Student: The target is an amidohydrolase-related domain-containing protein, or possibly one domain of it, and the binder is a 71-residue minibinder.

Target sequence: MFAIDTHAHVFSKNDPCIATARYQPDYDASVSQYLAHLDQHHLSHGVLVQPSFFGFDNHVMLDAIAQHPKRLKGIAVVPYTITINELITLNNQGIVGARINLFGKELPDLTSIEWKSFLNHLSFINWQIELHAPPSYLVQILPYLAEYKLNVVIDHFGRIDPEKGILDPDYQSFLQMLDINQHWIKVSGFYRIGKFPENVARATQAFELLKAKGFLPKMVWGSDWPHTQHESSVNYSQAFETFKQIVTDPEDRKLILGENAKNLFYF

Starting binder: SREEFRVMALFAWSLIKQEEEKLRGYLRRKKFSESQIDRIADFMLRNSEAPEPTEEMFDEFEVLMKKVLAE

Predicted complex (target, then binder):
């Protein structure tokens, strides 16, 4: 039976971070700790996502996947100039997609020859592209991705602005752009869209809106473990319990944890 | 193009070396028919015993794919 956590990070406090990292952890988040959380919550599989502070060096995640290749897959961070042969190598190591983290960064020019080549390569090998971006960036990027046959996975509800909430015009525009044939939503990172208890109410409202638009079969859950920069207020059990508070129908939770994630990640 | 067929050959070869069902799953997602999948997978199985792909394999794969795609 499939029950999948689709978003977590692993690292050691001793792993070198890139010089421009905005955050550098001072603790360990090991693959052994992560699997213990999965086991405690009866989760069968996990998807590891490359943390931004490691840049293009995916080796920590790749080593973790190599230790547990039947339980773990990965989402890498790669330069858009990566060659198809390098992508094939990552695919053989259990990577199934590329993450584009745009927080604090300039919007890339997706119309350039290099970006078009990159997106065609991702489509060719059936990789997803995972977007971590605010609604203002999502509304600008999503139209350019529409021409590619690849899944676009939107992190953490599309990062609803903590102050503007769901009524944010950019968030409303994002909701109008959603395409059931391409877009997937990670029901995750609830502490990144506001403070308790407003964030839970906000996530609940967003879930119900997305479900009403027919997106239930395109939702997946991630713990976002180890909850970087929120470790003192969030642990794995709380992240899972908050998910259950937002998605109260157990049949919806079964789809989100099971069949939806299995379909998106090809488990 | 010849380069595109070469890339496809490399990827298909890499998948079949891991597990035949990985290649078949990929081809189903690319909307090949089961008959087309059988032909491509059988070709790659015959070529999977070598430690590296050969130039003859790339040339033969291009011929195969031109026939498959013409159907």
């Amino acid at each position: 039976m499939f029950a999948i956590d689709t978003h977590a990070h692993v690292f050691s406090k001793n792993d070198p971070c890139i010089a421009t990292a905005r955050y550098q952890p001072d603790y360990d988040a090991s693959v052994s700790q992560y699997l213990a959380h999965l086991d405690q919550h009866h989760l069968s599989h996990g998807v590891l996502v490359q943390p931004s502070f490691f840049g293009f060096d995916n080796h920590v995640m790749l080593d973790a996947i190599a230790q547990h290749p039947k339980r773990l897959k990965g989402i890498a961070v790669v330069p858009y100039t990566i060659t198809i042969n390098e992508l094939i190598t990552l695919n053989n190591q259990g990577i199934v997609g590329a993450r584009i983290n745009l927080f604090g960064k300039e919007l890339p020019d997706l119309t350039s020859i290099e970006w078009k080549s990159f997106l065609n390569h991702l489509s060719f090998i059936n990789w997803q592209i995972e977007l971590h971006a605010p609604p203002s960036y999502l509304v600008q990027i999503l139209p350019y991705l529409a021409e590619y046959k690849l899944n676009v996975v939107i992190d953490h509800f599309g990062r609803i602005d903590p102050e503007k909430g769901i009524l944010d015009p950019d968030y409303q525009s994002f909701l109008q752009m959603l395409d059931i044939n391409q877009h997937w939503i990670k029901v995750s990172g609830f502490y990144r869209i506001g403070k308790f208890p407003e964030n839970v109410a906000r996530a609940t409202q967003a879930f119900e809106l997305l479900k009403a638009k027919g997106f239930l079969p395109k939702m997946v859950w991630g713990s976002d473990w180890p909850h970087t920069q929120h470790e003192s207020s969030v642990n794995y059990s709380q992240a899972f319990e908050t998910f259950k508070q937002i998605v109260t129908d157990p049949e919806d939770r079964k789809l989100i944890l099971g069949e939806n994630a299995k379909n998106l990640f090809y488990f | 193009s010849r380069e595109e067929f070469r890339v496809m050959a490399l990827f298909a070869w890499s998948l079949i070396k891991q597990e035949e069902e990985k290649l078949r799953g990929y081809l189903r997602r690319k909307k090949f028919s089961e008959s087309q999948i059988d032909r491509i997978a059988d070709f790659m199985l015959r070529n999977s015993e070598a430690p590296e792909p050969t130039e003859e394999m790339f040339d033969e794969f291009e011929v195969l794919m031109k026939k498959v795609l013409a159907e």

Where do they meet?

Tutor: On a largely helical patch where the target's Ile84, Ile88, Phe124 and Ile125 offer a hydrophobic surface, alongside Asn91, Asn92, Ser123 and the loop residues Asn126 and Tyr266. Helix 1 of the binder contributes Val7, Met8, Leu10, Phe11 and Gln18, and helix 2 adds Tyr26, Arg29 and Lys30. All structures and binding outcomes here are computed, not measured.

Student: Each trial edits the best design so far, the parent sequence. What does L10Y do, in helix 1?

Tutor: It gives a predicted gain and is carried forward. Like the leucine, the binder's Tyr10 rests against the target's Ile88. The broader ring may cover that hydrophobic side chain better.

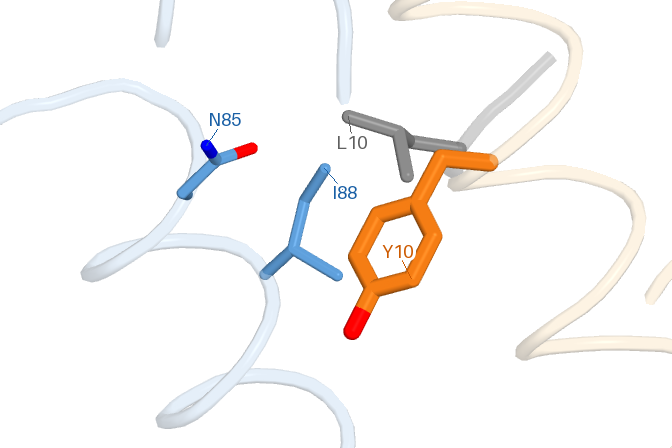
L10Y near the target's Asn85 and Ile88, with the old side chain gray, the new one orange and target residues blue. Only one of the repeated predictions is pictured each time, with dashes for its possible hydrogen bonds; the discussion ignores those that don't recur across predictions.

Student: And Q18R, further along that helix?

Tutor: Predicted binding is reduced, so Gln18 stays. Arginine still touches the target's Asn92 but loses the glutamine's hydrogen bond to it. The shorter, neutral amide probably pairs better with asparagine.

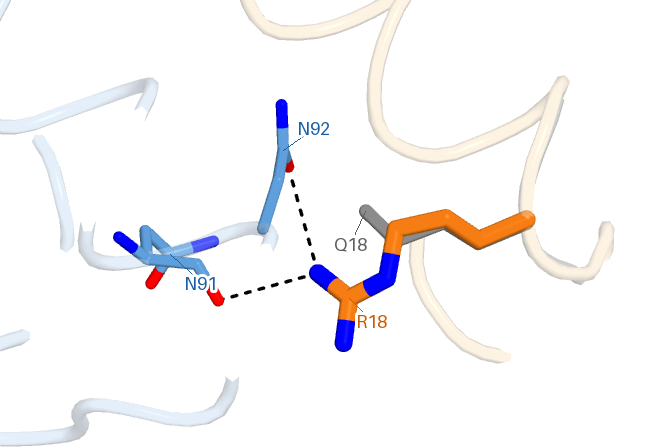
Q18R with the target's Asn91 and Asn92.

Student: What about A12F + S35D, in helices 1 and 3?

Tutor: The pair is predicted to stabilize the complex and joins the parent sequence. Neither position touches the target steadily, before or after. Elsewhere, the binder's Val7 and Lys30 stop packing against the target's Phe124, and the binder's Phe11 leaves Asn91. These changes don't explain the gain, and neither edit can be credited alone.

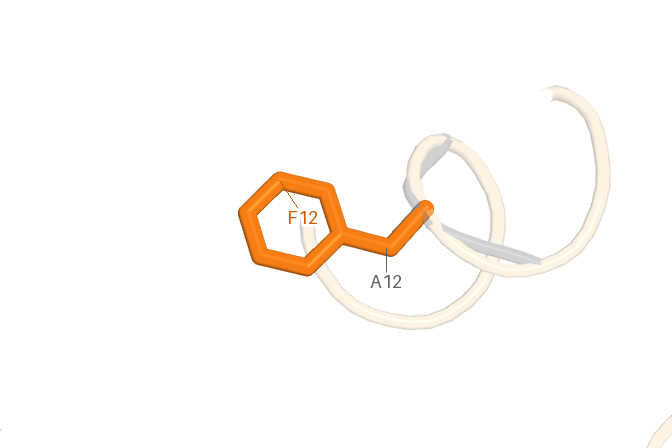
A12F, with no target residue near enough to draw.

Student: How does V7T fare, early in helix 1?

Tutor: Predicted binding is essentially unchanged, and Val7 is retained. Threonine has a similar branched shape and also lies against the target's Ile84, so this contact seems to tolerate a hydroxyl.

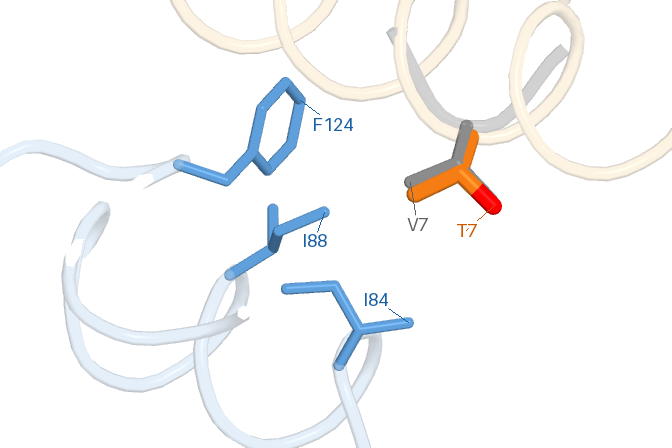
V7T with the target's Ile84, Ile88 and Phe124.

Student: And V7I + Y26R, spanning helices 1 and 2?

Tutor: A large predicted loss, with no reliable placement of the binder. In the parent sequence, Val7 meets the target's Ile84, while Tyr26 lies against Ile125 and Asn126 and hydrogen-bonds to the backbone of Phe124. Trading that ring for a flexible, charged chain could be costly, but the bulkier Ile7 may contribute too.

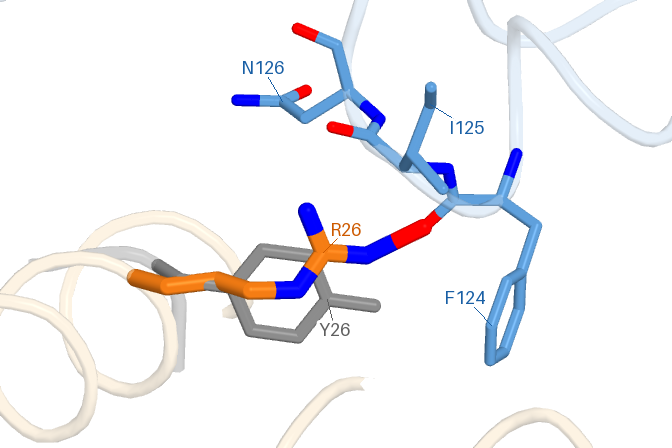
Y26R with the target's Phe124, Ile125 and Asn126.

Student: What happens with S14A + K30I, also in those helices?

Tutor: Predicted binding is sharply reduced, and the pose becomes uncertain. In the parent sequence, Ser14 hydrogen-bonds to the target's Asn92, and Lys30 to Asn126 and the backbone of Ser123. Neither new side chain can make such bonds, though their separate costs are unclear.

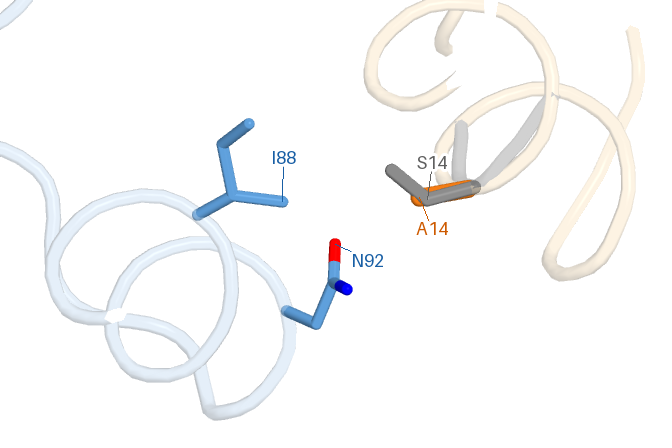
S14A, overlaid on the parent sequence's pose, with the target's Ile88 and Asn92.

Student: And K30V by itself?

Tutor: It is predicted to destabilize the complex strongly. Valine only grazes the target's Asn126, and the hydrogen bonds to that residue and Ser123 disappear. Lysine's reach and terminal amino group both seem to matter.

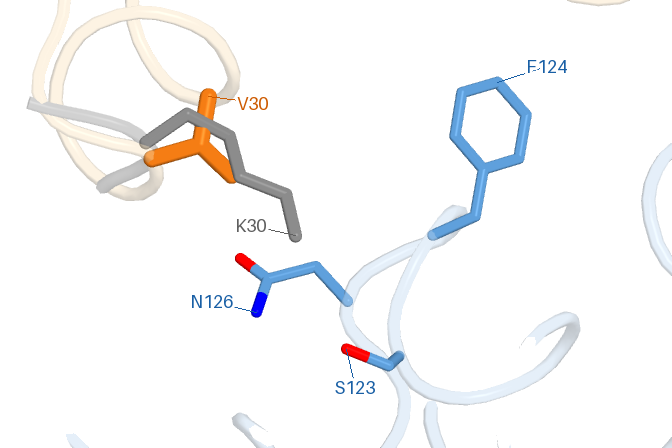
K30V with the target's Ser123, Phe124 and Asn126.

Student: What does F11Y do, in the middle of helix 1?

Tutor: It brings a large predicted loss. Tyrosine keeps the phenylalanine's contacts with the target's Ile88, Phe124 and Ile125, and adds a hydrogen bond to the Ile125 backbone. The contacts alone don't account for the loss; perhaps the hydroxyl fits poorly in a snug hydrophobic space.

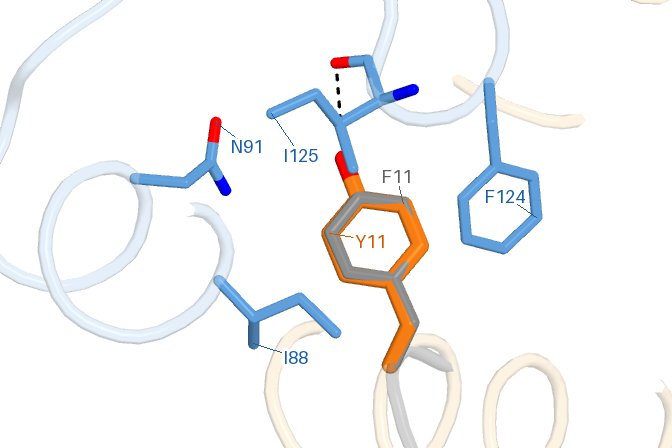
F11Y with the target's Ile88, Asn91, Phe124 and Ile125.

Student: How about Y26E, in helix 2?

Tutor: Predicted binding is greatly reduced. Glutamate hydrogen-bonds to the target's Asn126 but gives up the tyrosine's packing and its bond to the Phe124 backbone. The binder's Lys30 shifts its backbone bond from Ser123 to Phe124 and packs there, while the binder's Tyr10 reaches Asn85. Those additions apparently cannot replace the tyrosine.

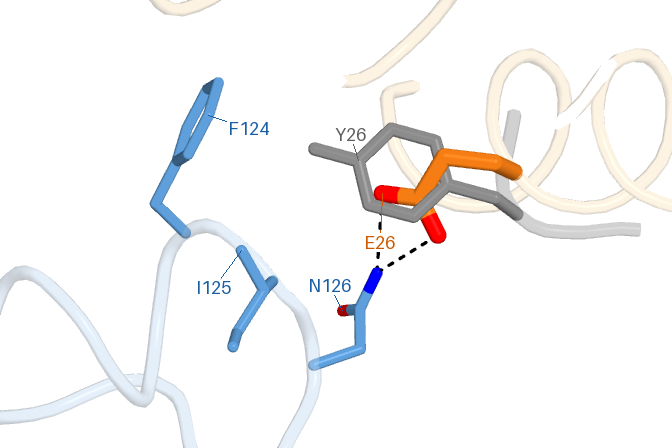
Y26E with the target's Phe124, Ile125 and Asn126.

Student: And M8R + F11I, a turn apart in helix 1?

Tutor: The predicted loss is large, and no trustworthy pose emerges. The binder's Met8 normally sits against the target's Phe124, which Phe11 also touches. Adding a charge and removing a ring plausibly spoils this hydrophobic cluster, but either edit could be responsible.

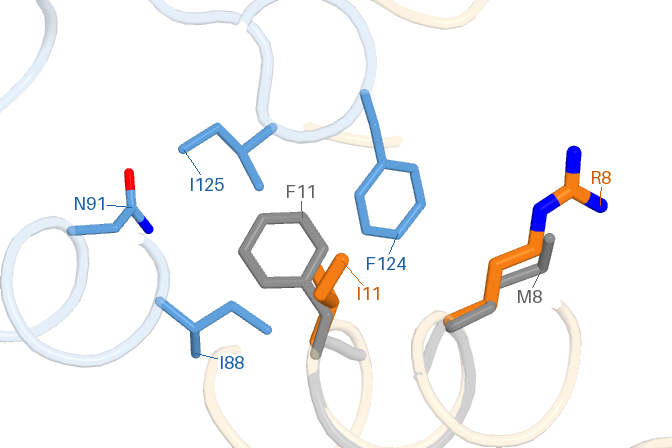
M8R + F11I, overlaid on the parent sequence's pose, with the target's Ile88, Asn91, Phe124 and Ile125.

Student: What about M8F + F11L at the same positions?

Tutor: These are predicted to destabilize the complex severely, again leaving the pose unresolved. Both replacements are hydrophobic, which suggests that shape also matters around the target's Ile88, Phe124 and Ile125.

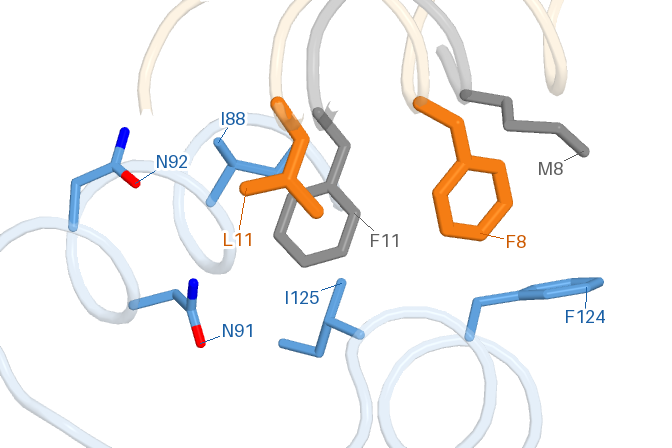
M8F + F11L with the target's Ile88, Asn91, Asn92, Phe124 and Ile125.

Student: How does R29M + K30N turn out, in helix 2?

Tutor: It produces a large predicted loss. Methionine preserves the arginine's packing against the target's Tyr266, but the binder's Asn30 merely brushes Asn126 and Lys149, without the lysine's hydrogen bonds. The binder's Tyr26 also slips off Ile125. Asparagine may be too short, consistent with K30V, though R29M could add to the cost.

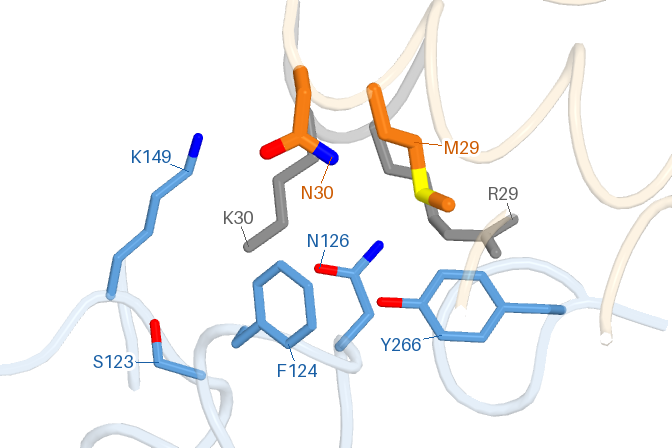
R29M + K30N with the target's Ser123, Phe124, Asn126, Lys149 and Tyr266.

Student: And E49G, in a binder loop?

Tutor: Predicted binding stays about the same, so the edit is not adopted. Neither glutamate nor glycine makes steady contact with the target, which probably explains the indifference.

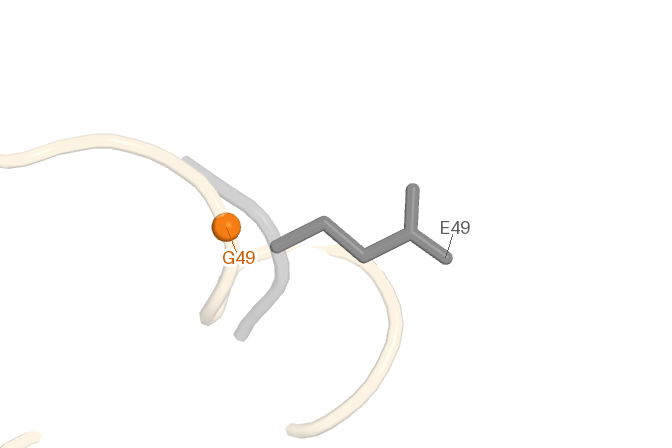
E49G, with no target residue close enough to show.

Student: What comes of F11W?

Tutor: A large predicted loss. Tryptophan keeps the contacts with the target's Ile88, Phe124 and Ile125 and extends to Asn91, but the binder's Ser14 loses its hydrogen bond to Asn92. The bigger ring may nudge helix 1 out of position.

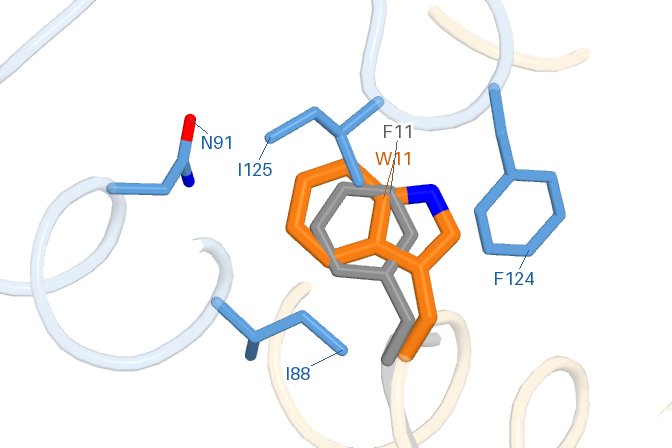
F11W with the target's Ile88, Asn91, Phe124 and Ile125.

Student: And R29I + K30E?

Tutor: Predicted binding is heavily reduced, with no dependable pose. Glutamate reverses the lysine's charge and cannot donate hydrogen bonds to the target's Ser123 backbone or Asn126. Isoleucine also offers less reach toward Tyr266 than arginine, so both edits may matter.

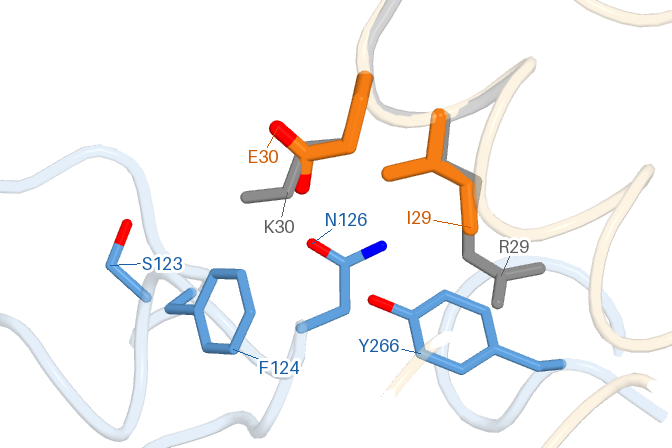
R29I + K30E, overlaid on the parent sequence's pose, with the target's Ser123, Phe124, Asn126 and Tyr266.

Student: What about Y26F + R29Y?

Tutor: Together they are predicted to destabilize the complex greatly. The binder's Phe26 still lies against the target's Ile125 and Asn126, but lacks the hydroxyl that bonded to the Phe124 backbone. The binder's Tyr29 keeps the contact with Tyr266 and adds Asn126. The missing bond is a plausible cause, though the new ring at 29 cannot be excluded.

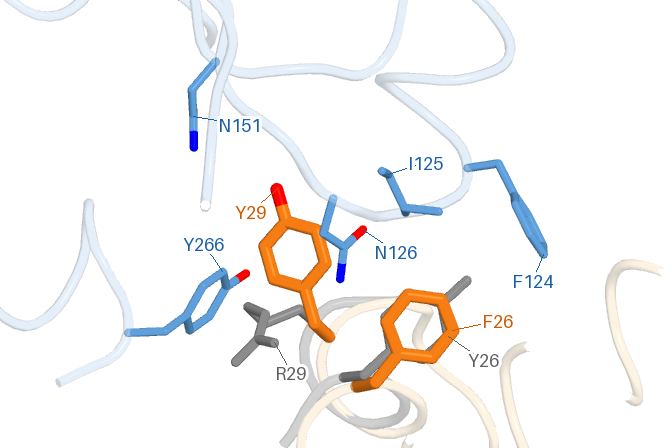
Y26F + R29Y with the target's Phe124, Ile125, Asn126, Asn151 and Tyr266.

Student: And F11E?

Tutor: The result is a large predicted loss, and the binder has no convincing placement. A carboxylate where the ring met the target's Ile88, Phe124 and Ile125 would probably shed water without finding a compensating charge.

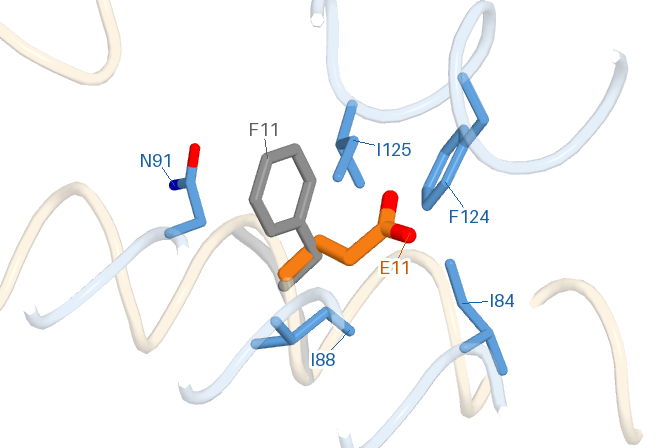
F11E, overlaid on the parent sequence's pose, with the target's Ile84, Ile88, Asn91, Phe124 and Ile125.

Student: Which design is best overall?

Tutor: The one carrying L10Y + A12F + S35D. Its modelled interface is confident, and its predicted binding is much improved over the start.

Final binder: SREEFRVMAYFFWSLIKQEEEKLRGYLRRKKFSEDQIDRIADFMLRNSEAPEPTEEMFDEFEVLMKKVLAE

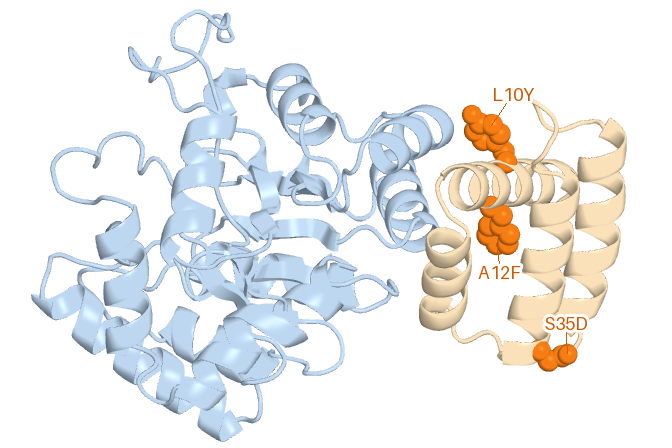
The whole final complex, with the target pale blue, the binder pale orange and side chains that differ from the start as orange spheres.

Student: So what does this target want from a binder?

Tutor: The predictions favor a closely fitted hydrophobic center with well-placed hydrogen bonds around it. On binder helix 1, they favor Phe11 against the target's Ile88, Phe124 and Ile125, and Tyr10 over leucine against Ile88. Valine or threonine serves at 7, beside Ile84. The neutral, polar Ser14 and Gln18 bond to the target's Asn92.

On helix 2, they favor Tyr26, with its ring against the target's Ile125 and Asn126 and its hydroxyl at the Phe124 backbone. They also favor Lys30, a long donor that reaches the Ser123 backbone and Asn126. The binder's Met8, against Phe124, and Arg29, against Tyr266, are reasonable to keep, although they, like Ser14, change only alongside other edits. Phe12 and Asp35 are favored as a pair despite making no steady target contact.

The predictions argue against a larger, more polar or charged side chain at binder position 11, arginine at 18, glutamate at 26 and a shorter side chain at 30. At this site, an extra contact seems to be worth less than preserving the fit.